Interviewer: What is the target here, and what is the binder?

Designer: The target is a plasmid stabilization protein from Betaproteobacteria, and the sequence used may be one domain of it. Its sequence is MRVRFLEVARQEIAEAAEYYAAISPKLGQAFKWELRQMLRRVATMPTAWPPAGEGTRKCLMSRFPYLVIYAPLPDEVLVLTVGHQHRQPGYWRDRLAALKQ

Designer: The binder is a nanobody, a single antibody domain that reaches its target mainly through three loops, CDR1, CDR2 and CDR3. The starting sequence is EVQLVESGGGLVRAGGSLRLSCAASLRTSDYGAITMGWFRQDPGKEREFVAAINLNGDFTSYPDSVKGRFTISKDNARNAVYLQMNNLKPEDTAVYYCAVFLPGYSGRPFYRYWGQGTQVTVSS

Computed backbone of the complex, before any changes:
């Protein structure tokens, strides 16, 4: 199944990866690798993860304090956010407008 | 306005061990991701990455030069990290600095804070 990202989610991934890479290249690579593996599992089993409301689901990263909110759509998975766990719950809800398009 | 206090340095024979400690004056609830680590530097050389750990998870990272000999750990109740250094070698002689890294997002830069350093000397 195809994985698509909102532009803001692409920016969040880039910011997180750069933060870890600036500490060490191996740390940046580890973040990207775990995110890639998580997204492959989501694409394979898009309904296996807990609901986060309004047609979305939440996937927690195991080694990093980041989560992914996505919507399983008929032919794709849409990633709404990749953000750290201490952000206000539901901060991504205004991004749901993309699901009505 | 993060303050870092390192301790545990000193003189040790080759093959010996030391444990460094670093406590940070920060409120973990104010940050979404916090990485702490250790770097080391000899006079006239660039700082070298030694170890890192995220406080909001359990990821650790080491360069090949210390992997298997050094272990970083954390105590979130004290906002502290520790570096256990085993099988020390003369080339591990350096000033060791604790660091805190806070991520940037949406036009906010990431921040780095450094301690004052603690001397580790390994005699042959």
């Amino acid at each position: 199944m195809r994985v698509r990202f909102l532009e803001v989610a692409r920016q969040e991934i880039a910011e997180a990866a750069e933060y870890y890479a600036a500490i060490s290249p191996k740390l940046g690579q580890a973040f990207k690798w775990e995110l890639r593996q998580m997204l492959r599992r989501v694409a394979t089993m898009p309904t296996a993860w807990p609901p986060a409301g309004e047609g979305t689901r939440k996937c927690l990263m195991s080694r990093f304090p980041y989560l992914v909110i996505y919507a399983p759509l008929p032919d794709e998975v849409l990633v709404l956010t990749v953000g750290h766990q201490h952000r206000q719950p539901g901060y991504w809800r205004d991004r749901l407008a993309a699901l009505k398009q | 306005e993060v303050q870092l206090v390192e301790s545990g340095g000193g003189l040790v024979r080759a093959g010996g061990s030391l444990r460094l400690s670093c406590a940070a004056s920060l409120r973990t609830s104010d940050y979404g991701a916090i990485t702490m680590g250790w770097f080391r530097q000899d006079p006239g050389k660039e700082r070298e990455f030694v170890a890192a750990i995220n406080l909001n998870g359990d990821f650790t990272s080491y360069p090949d030069s210390v992997k298997g000999r050094f272990t970083i750990s954390k105590d979130n109740a004290r906002n502290a990290v520790y570096l256990q250094m085993n099988n020390l070698k003369p080339e591990d002689t350096a000033v060791y600095y604790c660091a805190v890294f806070l991520p940037g997002y949406s036009g906010r830069p990431f921040y780095r804070y450094w301690g004052q350093g603690t001397q580790v000397t390994v005699s042959s």

Interviewer: How should the residue numbers and the results be read?

Designer: Numbers simply count along each chain as shown, so they don't follow an antibody numbering scheme. Every structure and binding effect discussed here is a computer prediction; nothing has been measured.

Interviewer: Where does the starting nanobody sit on the target?

Designer: In the model it covers a helical face carrying the target's Y19, I23, K26, L27 and A30, plus a nearby loop with S24 and another with R63, F64 and P65. The binder's T35 hydrogen-bonds to Y19 through both backbone and side chain. F101 adds a backbone hydrogen bond to Y19 and covers Y19 and I23, while P103 and F110 also lie against Y19. In CDR2, F59 covers L27, A30, R63 and F64, and N54 hydrogen-bonds to the backbone of R63. D64 forms a salt bridge with K26, though K67 places a second positive charge near that lysine.

Interviewer: The first trial joins A33V in CDR1 with P103L in CDR3. What happens?

Designer: A33V/P103L is predicted to be advantageous, a plain gain, and becomes the best design so far. A33 has only slight contact with the target, whereas V33 rests against Y19, Y20, P65 and Y66. Position 103 touches Y19 both before and after. The binder's Y105 also gains contact with H86, while N54 loses its hydrogen bond to R63. Valine's larger nonpolar surface probably suits this mostly aromatic patch, but the trial doesn't separate the two mutations.

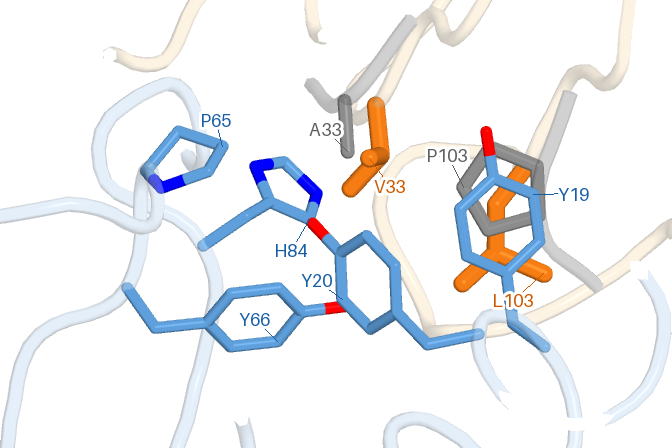
A33V and P103L near the target's Y19, Y20, P65, Y66 and H84, with old side chains gray, new ones orange and target residues blue. Dashes in these pictures mark polar contacts in a single prediction; the description keeps to bonds found in a majority of the models.

Interviewer: Next come F59W in CDR2 and Y105L in CDR3. Do they help?

Designer: By the model, F59W/Y105L is more likely to bind, again by a plain margin, and it is carried forward. F59 covers L27, R63 and F64; W59 covers Y20 and L27, and its side chain hydrogen-bonds to the backbone of R63. Y105 gives up its contacts with H84, H86 and R87, but L105 makes a backbone hydrogen bond to H84. G32 and G104 gain backbone hydrogen bonds to H86 and H84, and N56 now touches H86. Tryptophan's mix of a broad aromatic surface and a polar group may suit position 59.

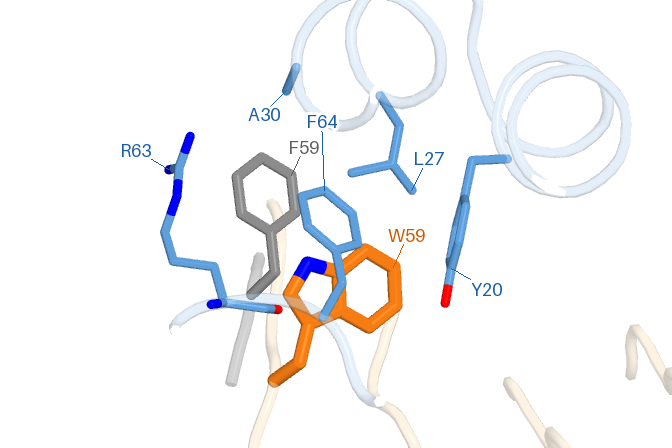
F59W beside the target's Y20, L27, A30, R63 and F64.

Interviewer: The third trial puts G32H in CDR1 together with W59D in CDR2. How does that fare?

Designer: G32H/W59D is predicted to be strongly damaging, so the best design so far stays as it was. G32 had a backbone hydrogen bond to H86, and W59 had its contacts with Y20, L27 and R63. The model offers no reliable placement for the variant, so its new contacts can't be read. A likely factor is that aspartate, small and charged, can't replace an aromatic ring against L27. The share due to G32H is unknown.

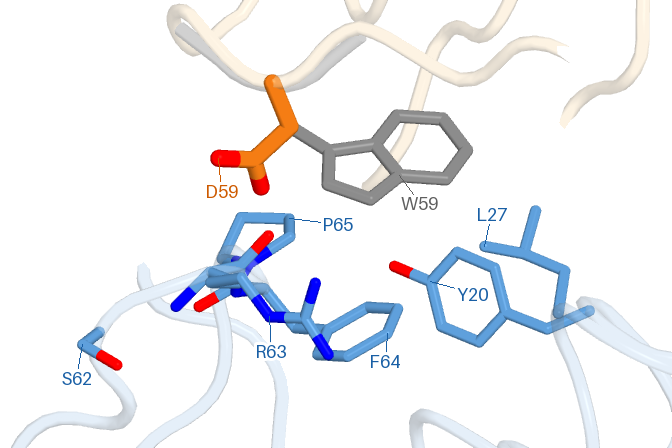
W59D laid onto the earlier design's pose, near the target's Y20, L27, S62, R63, F64 and P65.

Interviewer: Now two phenylalanines in CDR3 change at once, F101T and F110T. What is the prediction?

Designer: Computed binding goes down sharply for F101T/F110T, and the mutations are dropped. F101 covers Y19, A22 and I23 and hydrogen-bonds to Y19 through its backbone; F110 touches Y19 and A22. With threonines, the model can't settle on a trustworthy arrangement. Threonine is smaller and more polar, so the loss of two aromatic surfaces on the same helix is a reasonable explanation, though the pair can't be split.

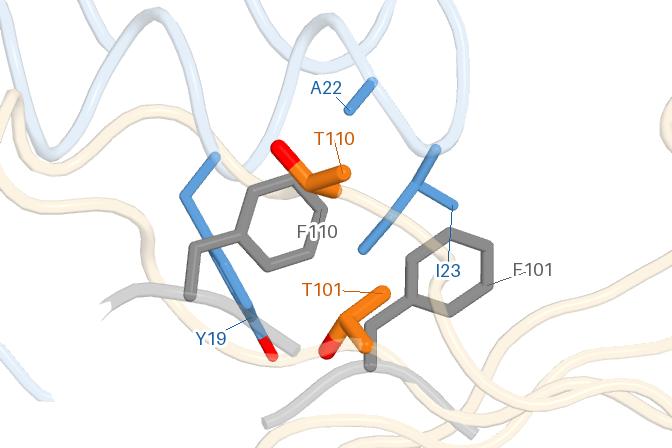
F101T and F110T laid onto the earlier design's pose, near the target's Y19, A22 and I23.

Interviewer: What if F101T is paired with L102H instead, leaving F110 alone?

Designer: F101T/L102H is far less likely to bind, by the model, and the best design so far is unchanged. F101 again gives up its place over Y19, A22 and I23, while L102 had only marginal contact with Y19. No dependable pose emerges for the variant. The result fits a need for a large nonpolar side chain at 101, but L102H may contribute too.

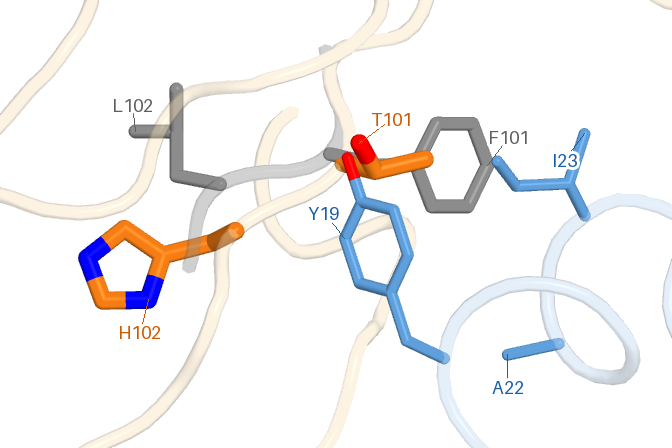
F101T and L102H laid onto the earlier design's pose, near the target's Y19, A22 and I23.

Interviewer: F101V with F110Y keeps one position greasy and the other aromatic. Is that gentler?

Designer: No, F101V/F110Y is also predicted to be severely damaging, and it isn't kept. The starting contacts are those of F101 with Y19, A22 and I23, and of F110 with Y19 and A22. The variant's own contacts are too uncertain to describe. Valine is nonpolar but much smaller than phenylalanine, so it may leave part of the helix uncovered; tyrosine's added hydroxyl at 110 could also matter.

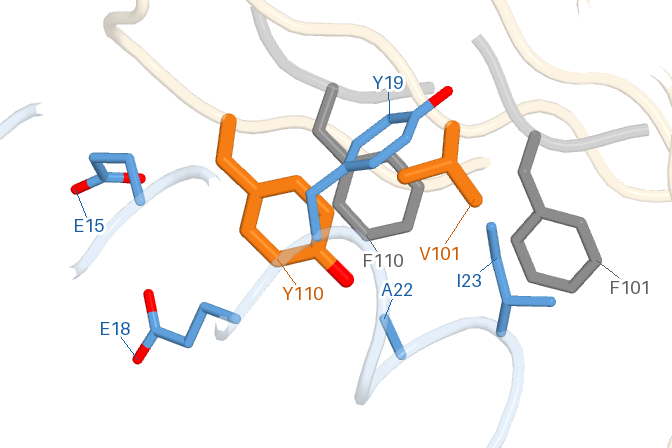
F101V and F110Y near the target's E15, E18, Y19, A22 and I23.

Interviewer: Back to CDR2, with N54L and W59Y together. Where does that lead?

Designer: N54L/W59Y is predicted to be advantageous, a plain step up, and becomes the best design so far. N54 had slight contact with P65, while L54 lies against Y20, L27 and F64. Y59 exchanges tryptophan's contacts for L27, A30, R63 and F64. Elsewhere, D58 pairs backbone to backbone with R63, D64 regains its salt bridge with K26, and N56 touches P65. F39 and F49 lose contact with I23, and S106 loses a backbone hydrogen bond to R87. Leucine's nonpolar surface probably suits its new neighbours better than asparagine, though W59Y arrives with it.

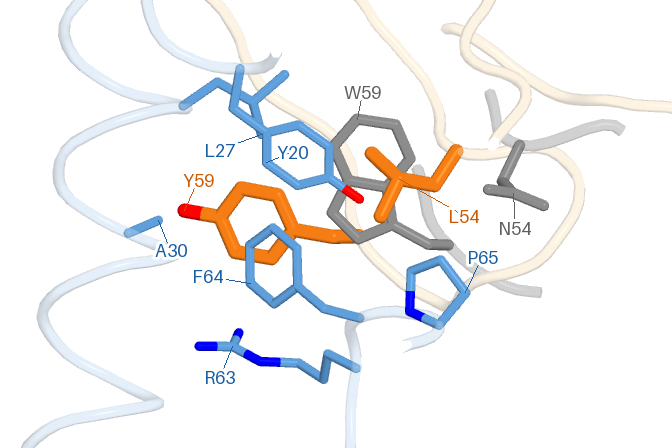
W59Y and N54L near the target's Y20, L27, A30, R63, F64 and P65.

Interviewer: L102F and R108Y both add aromatic rings to CDR3. Does the target welcome them?

Designer: Computed binding goes down plainly with L102F/R108Y, so neither mutation is carried forward. F102 has the same marginal contact with Y19 that L102 had, and Y108 loses a faint contact between R108 and E15. Removing a positive charge near the acidic E15 may cost a little, but these small contact changes don't really explain the drop.

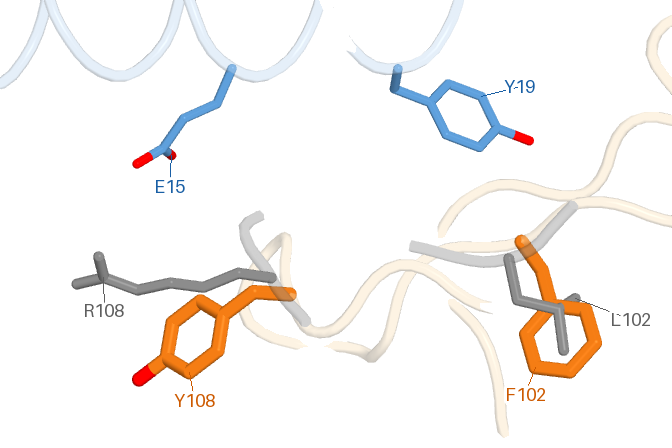
L102F and R108Y near the target's E15 and Y19.

Interviewer: L103D and L105Q turn two CDR3 leucines polar. What does the model say?

Designer: L103D/L105Q is predicted to be heavily damaging, and the best design so far stands. L103 lies against Y19, and L105 holds a backbone hydrogen bond to H84. The prediction gives no pose firm enough to show what D103 and Q105 do. A charged aspartate is probably a poor substitute for leucine against the ring of Y19; the effect of L105Q can't be isolated.

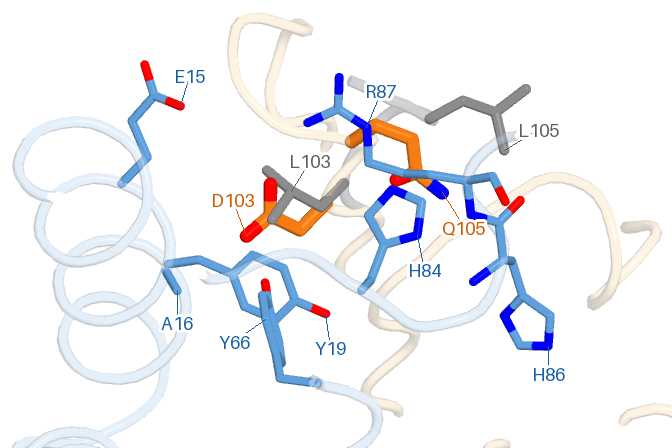
L105Q and L103D laid onto the earlier design's pose, near the target's E15, A16, Y19, Y66, H84, H86 and R87.

Interviewer: L54G removes a CDR2 side chain, and L105N makes CDR3 more polar. Is that costly?

Designer: L54G/L105N is predicted to be tolerated, with binding about level, but it doesn't replace the best design so far. G54 loses the contacts with Y20, L27 and F64. N105 keeps the backbone hydrogen bond to H84, as a bond made by the backbone can survive a side-chain change. Y59 gains Y20 but loses A30, and S61 now hydrogen-bonds to S24 and touches L27. Those new contacts may offset the loss of leucine at 54.

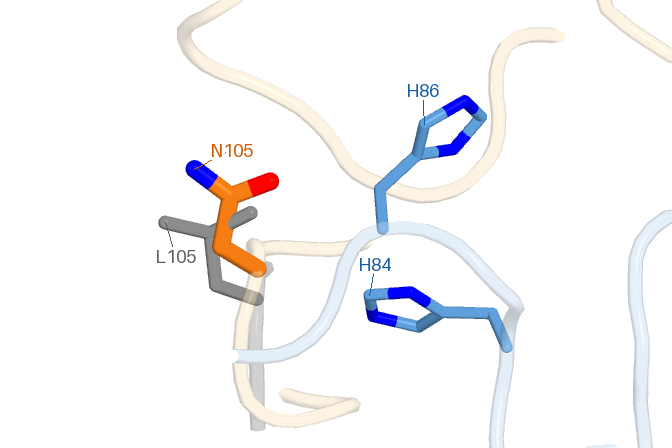
L105N near the target's H84 and H86.

Interviewer: F101I with L103D revisits two CDR3 positions. Any better?

Designer: F101I/L103D is much less likely to bind, by the model, and is set aside. F101 has its backbone hydrogen bond to Y19 and covers Y19 and I23; L103 also touches Y19. The variant has no pose solid enough to interpret. Isoleucine is nonpolar but lacks an aromatic ring, and aspartate brings a charge to a greasy contact. Either could be responsible.

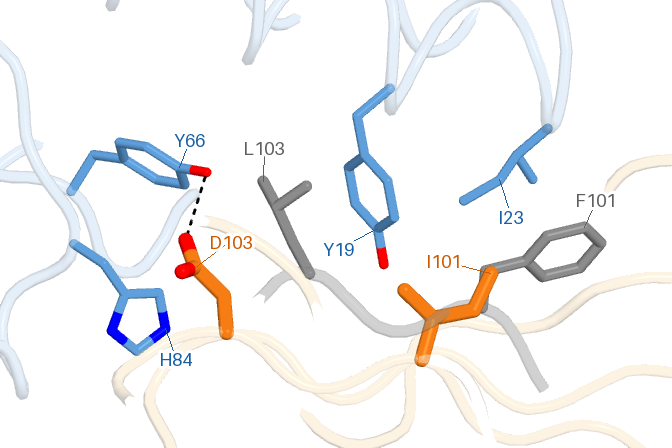
F101I and L103D near the target's Y19, I23, Y66 and H84.

Interviewer: V33A undoes an earlier mutation in CDR1, and F101G strips a CDR3 side chain. The result?

Designer: V33A/F101G is predicted to be very damaging, leaving the best design so far in place. V33 covers Y19, Y20, P65, Y66 and H84, and F101 covers Y19 and I23. Once more the model reaches no convincing pose. Both mutations remove nonpolar surface, and glycine removes the whole side chain, so lost coverage of the target is the likeliest cause.

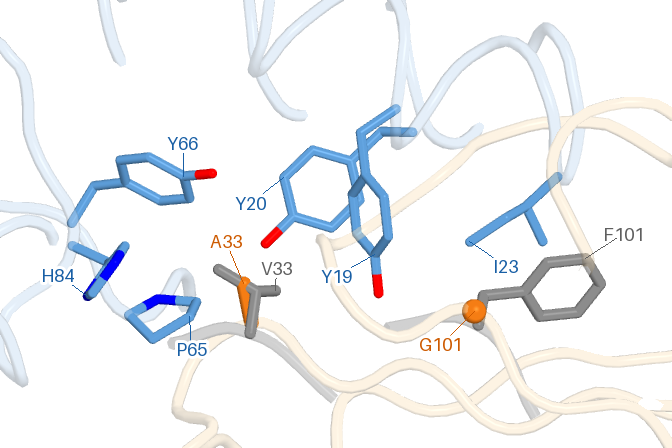
V33A and F101G laid onto the earlier design's pose, near the target's Y19, Y20, I23, P65, Y66 and H84.

Interviewer: F101M and L103F keep both CDR3 side chains large and nonpolar. Does that work?

Designer: Computed binding falls steeply for F101M/L103F, so it isn't adopted. Yet this time the contacts look healthy. M101 keeps the backbone hydrogen bond to Y19 and still covers Y19 and I23, F103 touches E15 as well as Y19, and R112 gains a side-chain hydrogen bond to the backbone of A22. The listed contacts don't explain the result, a reminder that similar contacts don't guarantee similar predicted binding.

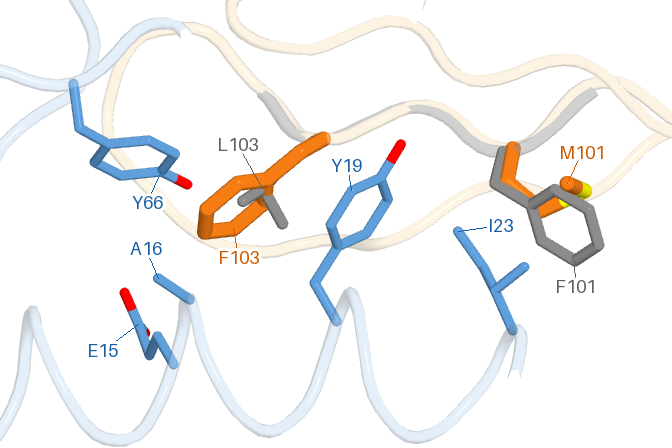
F101M and L103F near the target's E15, A16, Y19, I23 and Y66.

Interviewer: G32S is a small change in CDR1, and R112I swaps charge for grease in CDR3. What follows?

Designer: G32S/R112I is predicted to be strongly damaging, and the best design so far doesn't move. G32 has a backbone hydrogen bond to H86, while R112 has only faint contact with A22. The new pose is too unsure to compare. Serine's extra bulk may disturb the G32 contact, but R112I could equally be the cause.

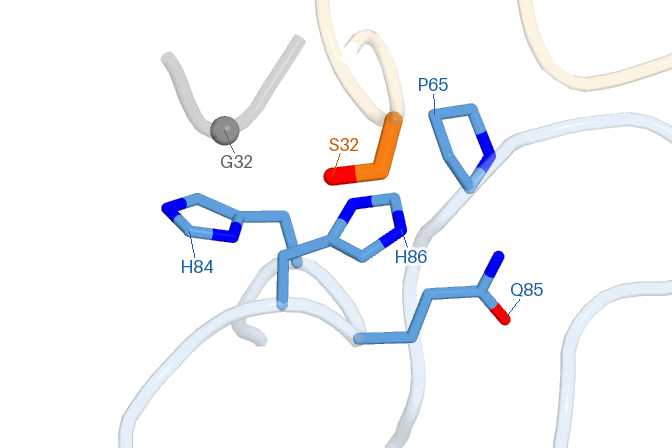
G32S laid onto the earlier design's pose, near the target's P65, H84, Q85 and H86.

Interviewer: T60S in CDR2 and P109S in CDR3 both introduce serine. Do they matter?

Designer: T60S/P109S is more likely to bind, by the model, with a plain gain, and it becomes the best design so far. Neither position has steady contact with the target before or after. The contacts therefore give no reason for the improvement, and it can't be assigned to one mutation.

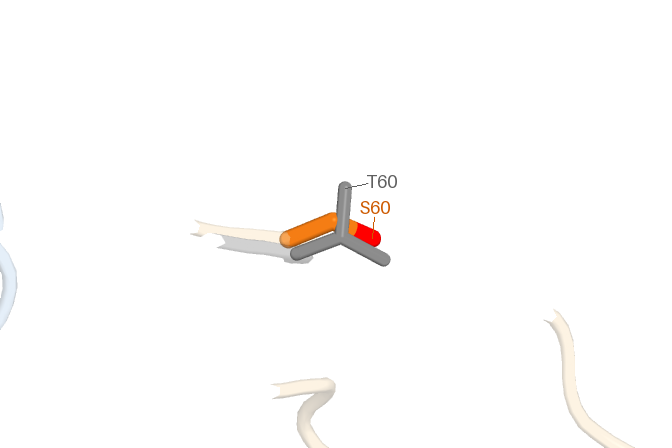
T60S in CDR2, with no target residue close enough to be drawn.

Interviewer: V33A returns, now with G57A in CDR2. How does it do?

Designer: V33A/G57A is predicted to be damaging, by a plain margin, and is not kept. A33 retains Y19 and gains a backbone hydrogen bond to it, but loses Y20, P65, Y66 and H84. A57 touches F64, S61 touches L27 and L105 touches H84, while D58 loses its backbone pairing with R63. The smaller nonpolar surface at 33 probably contributes, though G57A may share the blame.

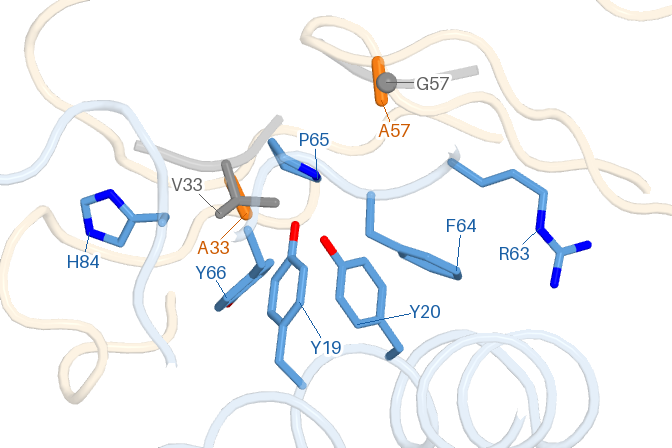
V33A and G57A near the target's Y19, Y20, R63, F64, P65, Y66 and H84.

Interviewer: And L102W with L105F, two larger aromatics in CDR3?

Designer: Computed binding goes down plainly for L102W/L105F, and the best design so far remains. W102 still has only marginal contact with Y19. F105 keeps the backbone hydrogen bond to H84 and adds contact with H84 and H86, but G104 loses its own backbone hydrogen bond to H84. That loss may outweigh the extra aromatic contact, though the evidence is thin.

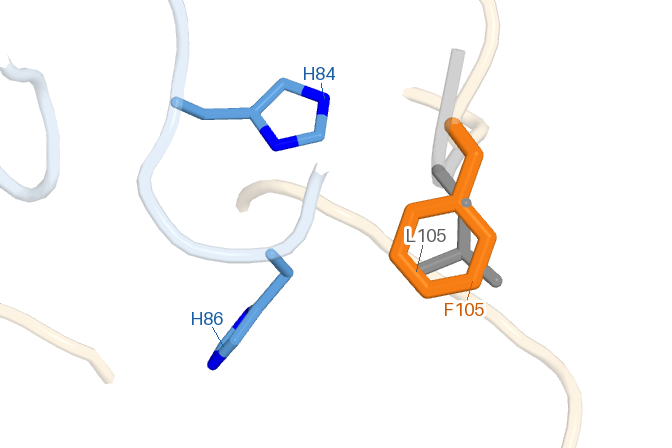
L105F near the target's H84 and H86.

Interviewer: So which design comes out on top?

Designer: The one carrying T60S/P109S, on top of the mutations kept before it. It is predicted to bind far better than the starting design, and its modelled interface is confident. Its sequence is EVQLVESGGGLVRAGGSLRLSCAASLRTSDYGVITMGWFRQDPGKEREFVAAILLNGDYSSYPDSVKGRFTISKDNARNAVYLQMNNLKPEDTAVYYCAVFLLGLSGRSFYRYWGQGTQVTVSS

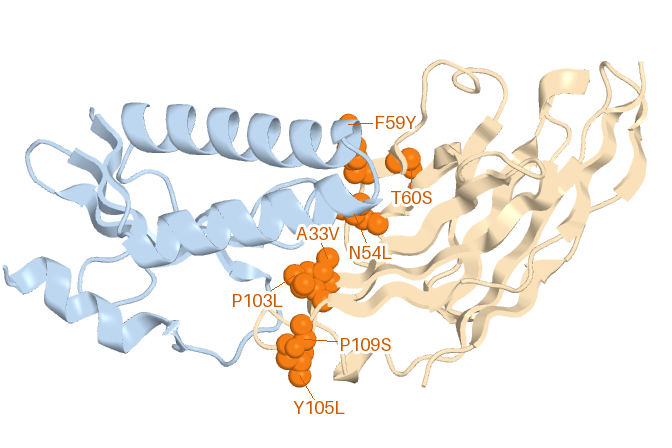
The whole final complex, with the target pale blue, the binder pale orange and the side chains that differ from the start shown as orange spheres.

Interviewer: What does this target want from a binder?

Designer: The predictions favor a nonpolar, partly aromatic surface over the helix around Y19 and I23. Phenylalanine at 101 is the clearest preference: threonine, valine, isoleucine, glycine and methionine all appear in heavily damaging pairs, although each has a partner mutation. F110 is worth keeping too, but its replacements were only tried alongside changes at 101.

Interviewer: And the other positions?

Designer: Valine at 33 looks better than alanine, and leucine at 103 better than aspartate or phenylalanine, again with partners involved. At 59, phenylalanine, tryptophan and tyrosine all appear in good designs, so an aromatic ring seems to be what counts; aspartate appears only in a failure. Leucine at 54 helps cover Y20, L27 and F64, but isn't strictly required. At 105 the backbone hydrogen bond to H84 matters more visibly than the side chain: asparagine is tolerated, while glutamine and phenylalanine appear in losing pairs.

Interviewer: What should be left alone or avoided?

Designer: The predictions favor keeping G32, L102, R108 and R112, with the doubt that none was changed alone. T35's hydrogen bonds to Y19 and D64's salt bridge with K26 also look worth preserving, though neither residue was varied. Above all, avoid placing charge or small side chains where the binder covers the target's greasy residues, and don't assume that more contact means better predicted binding.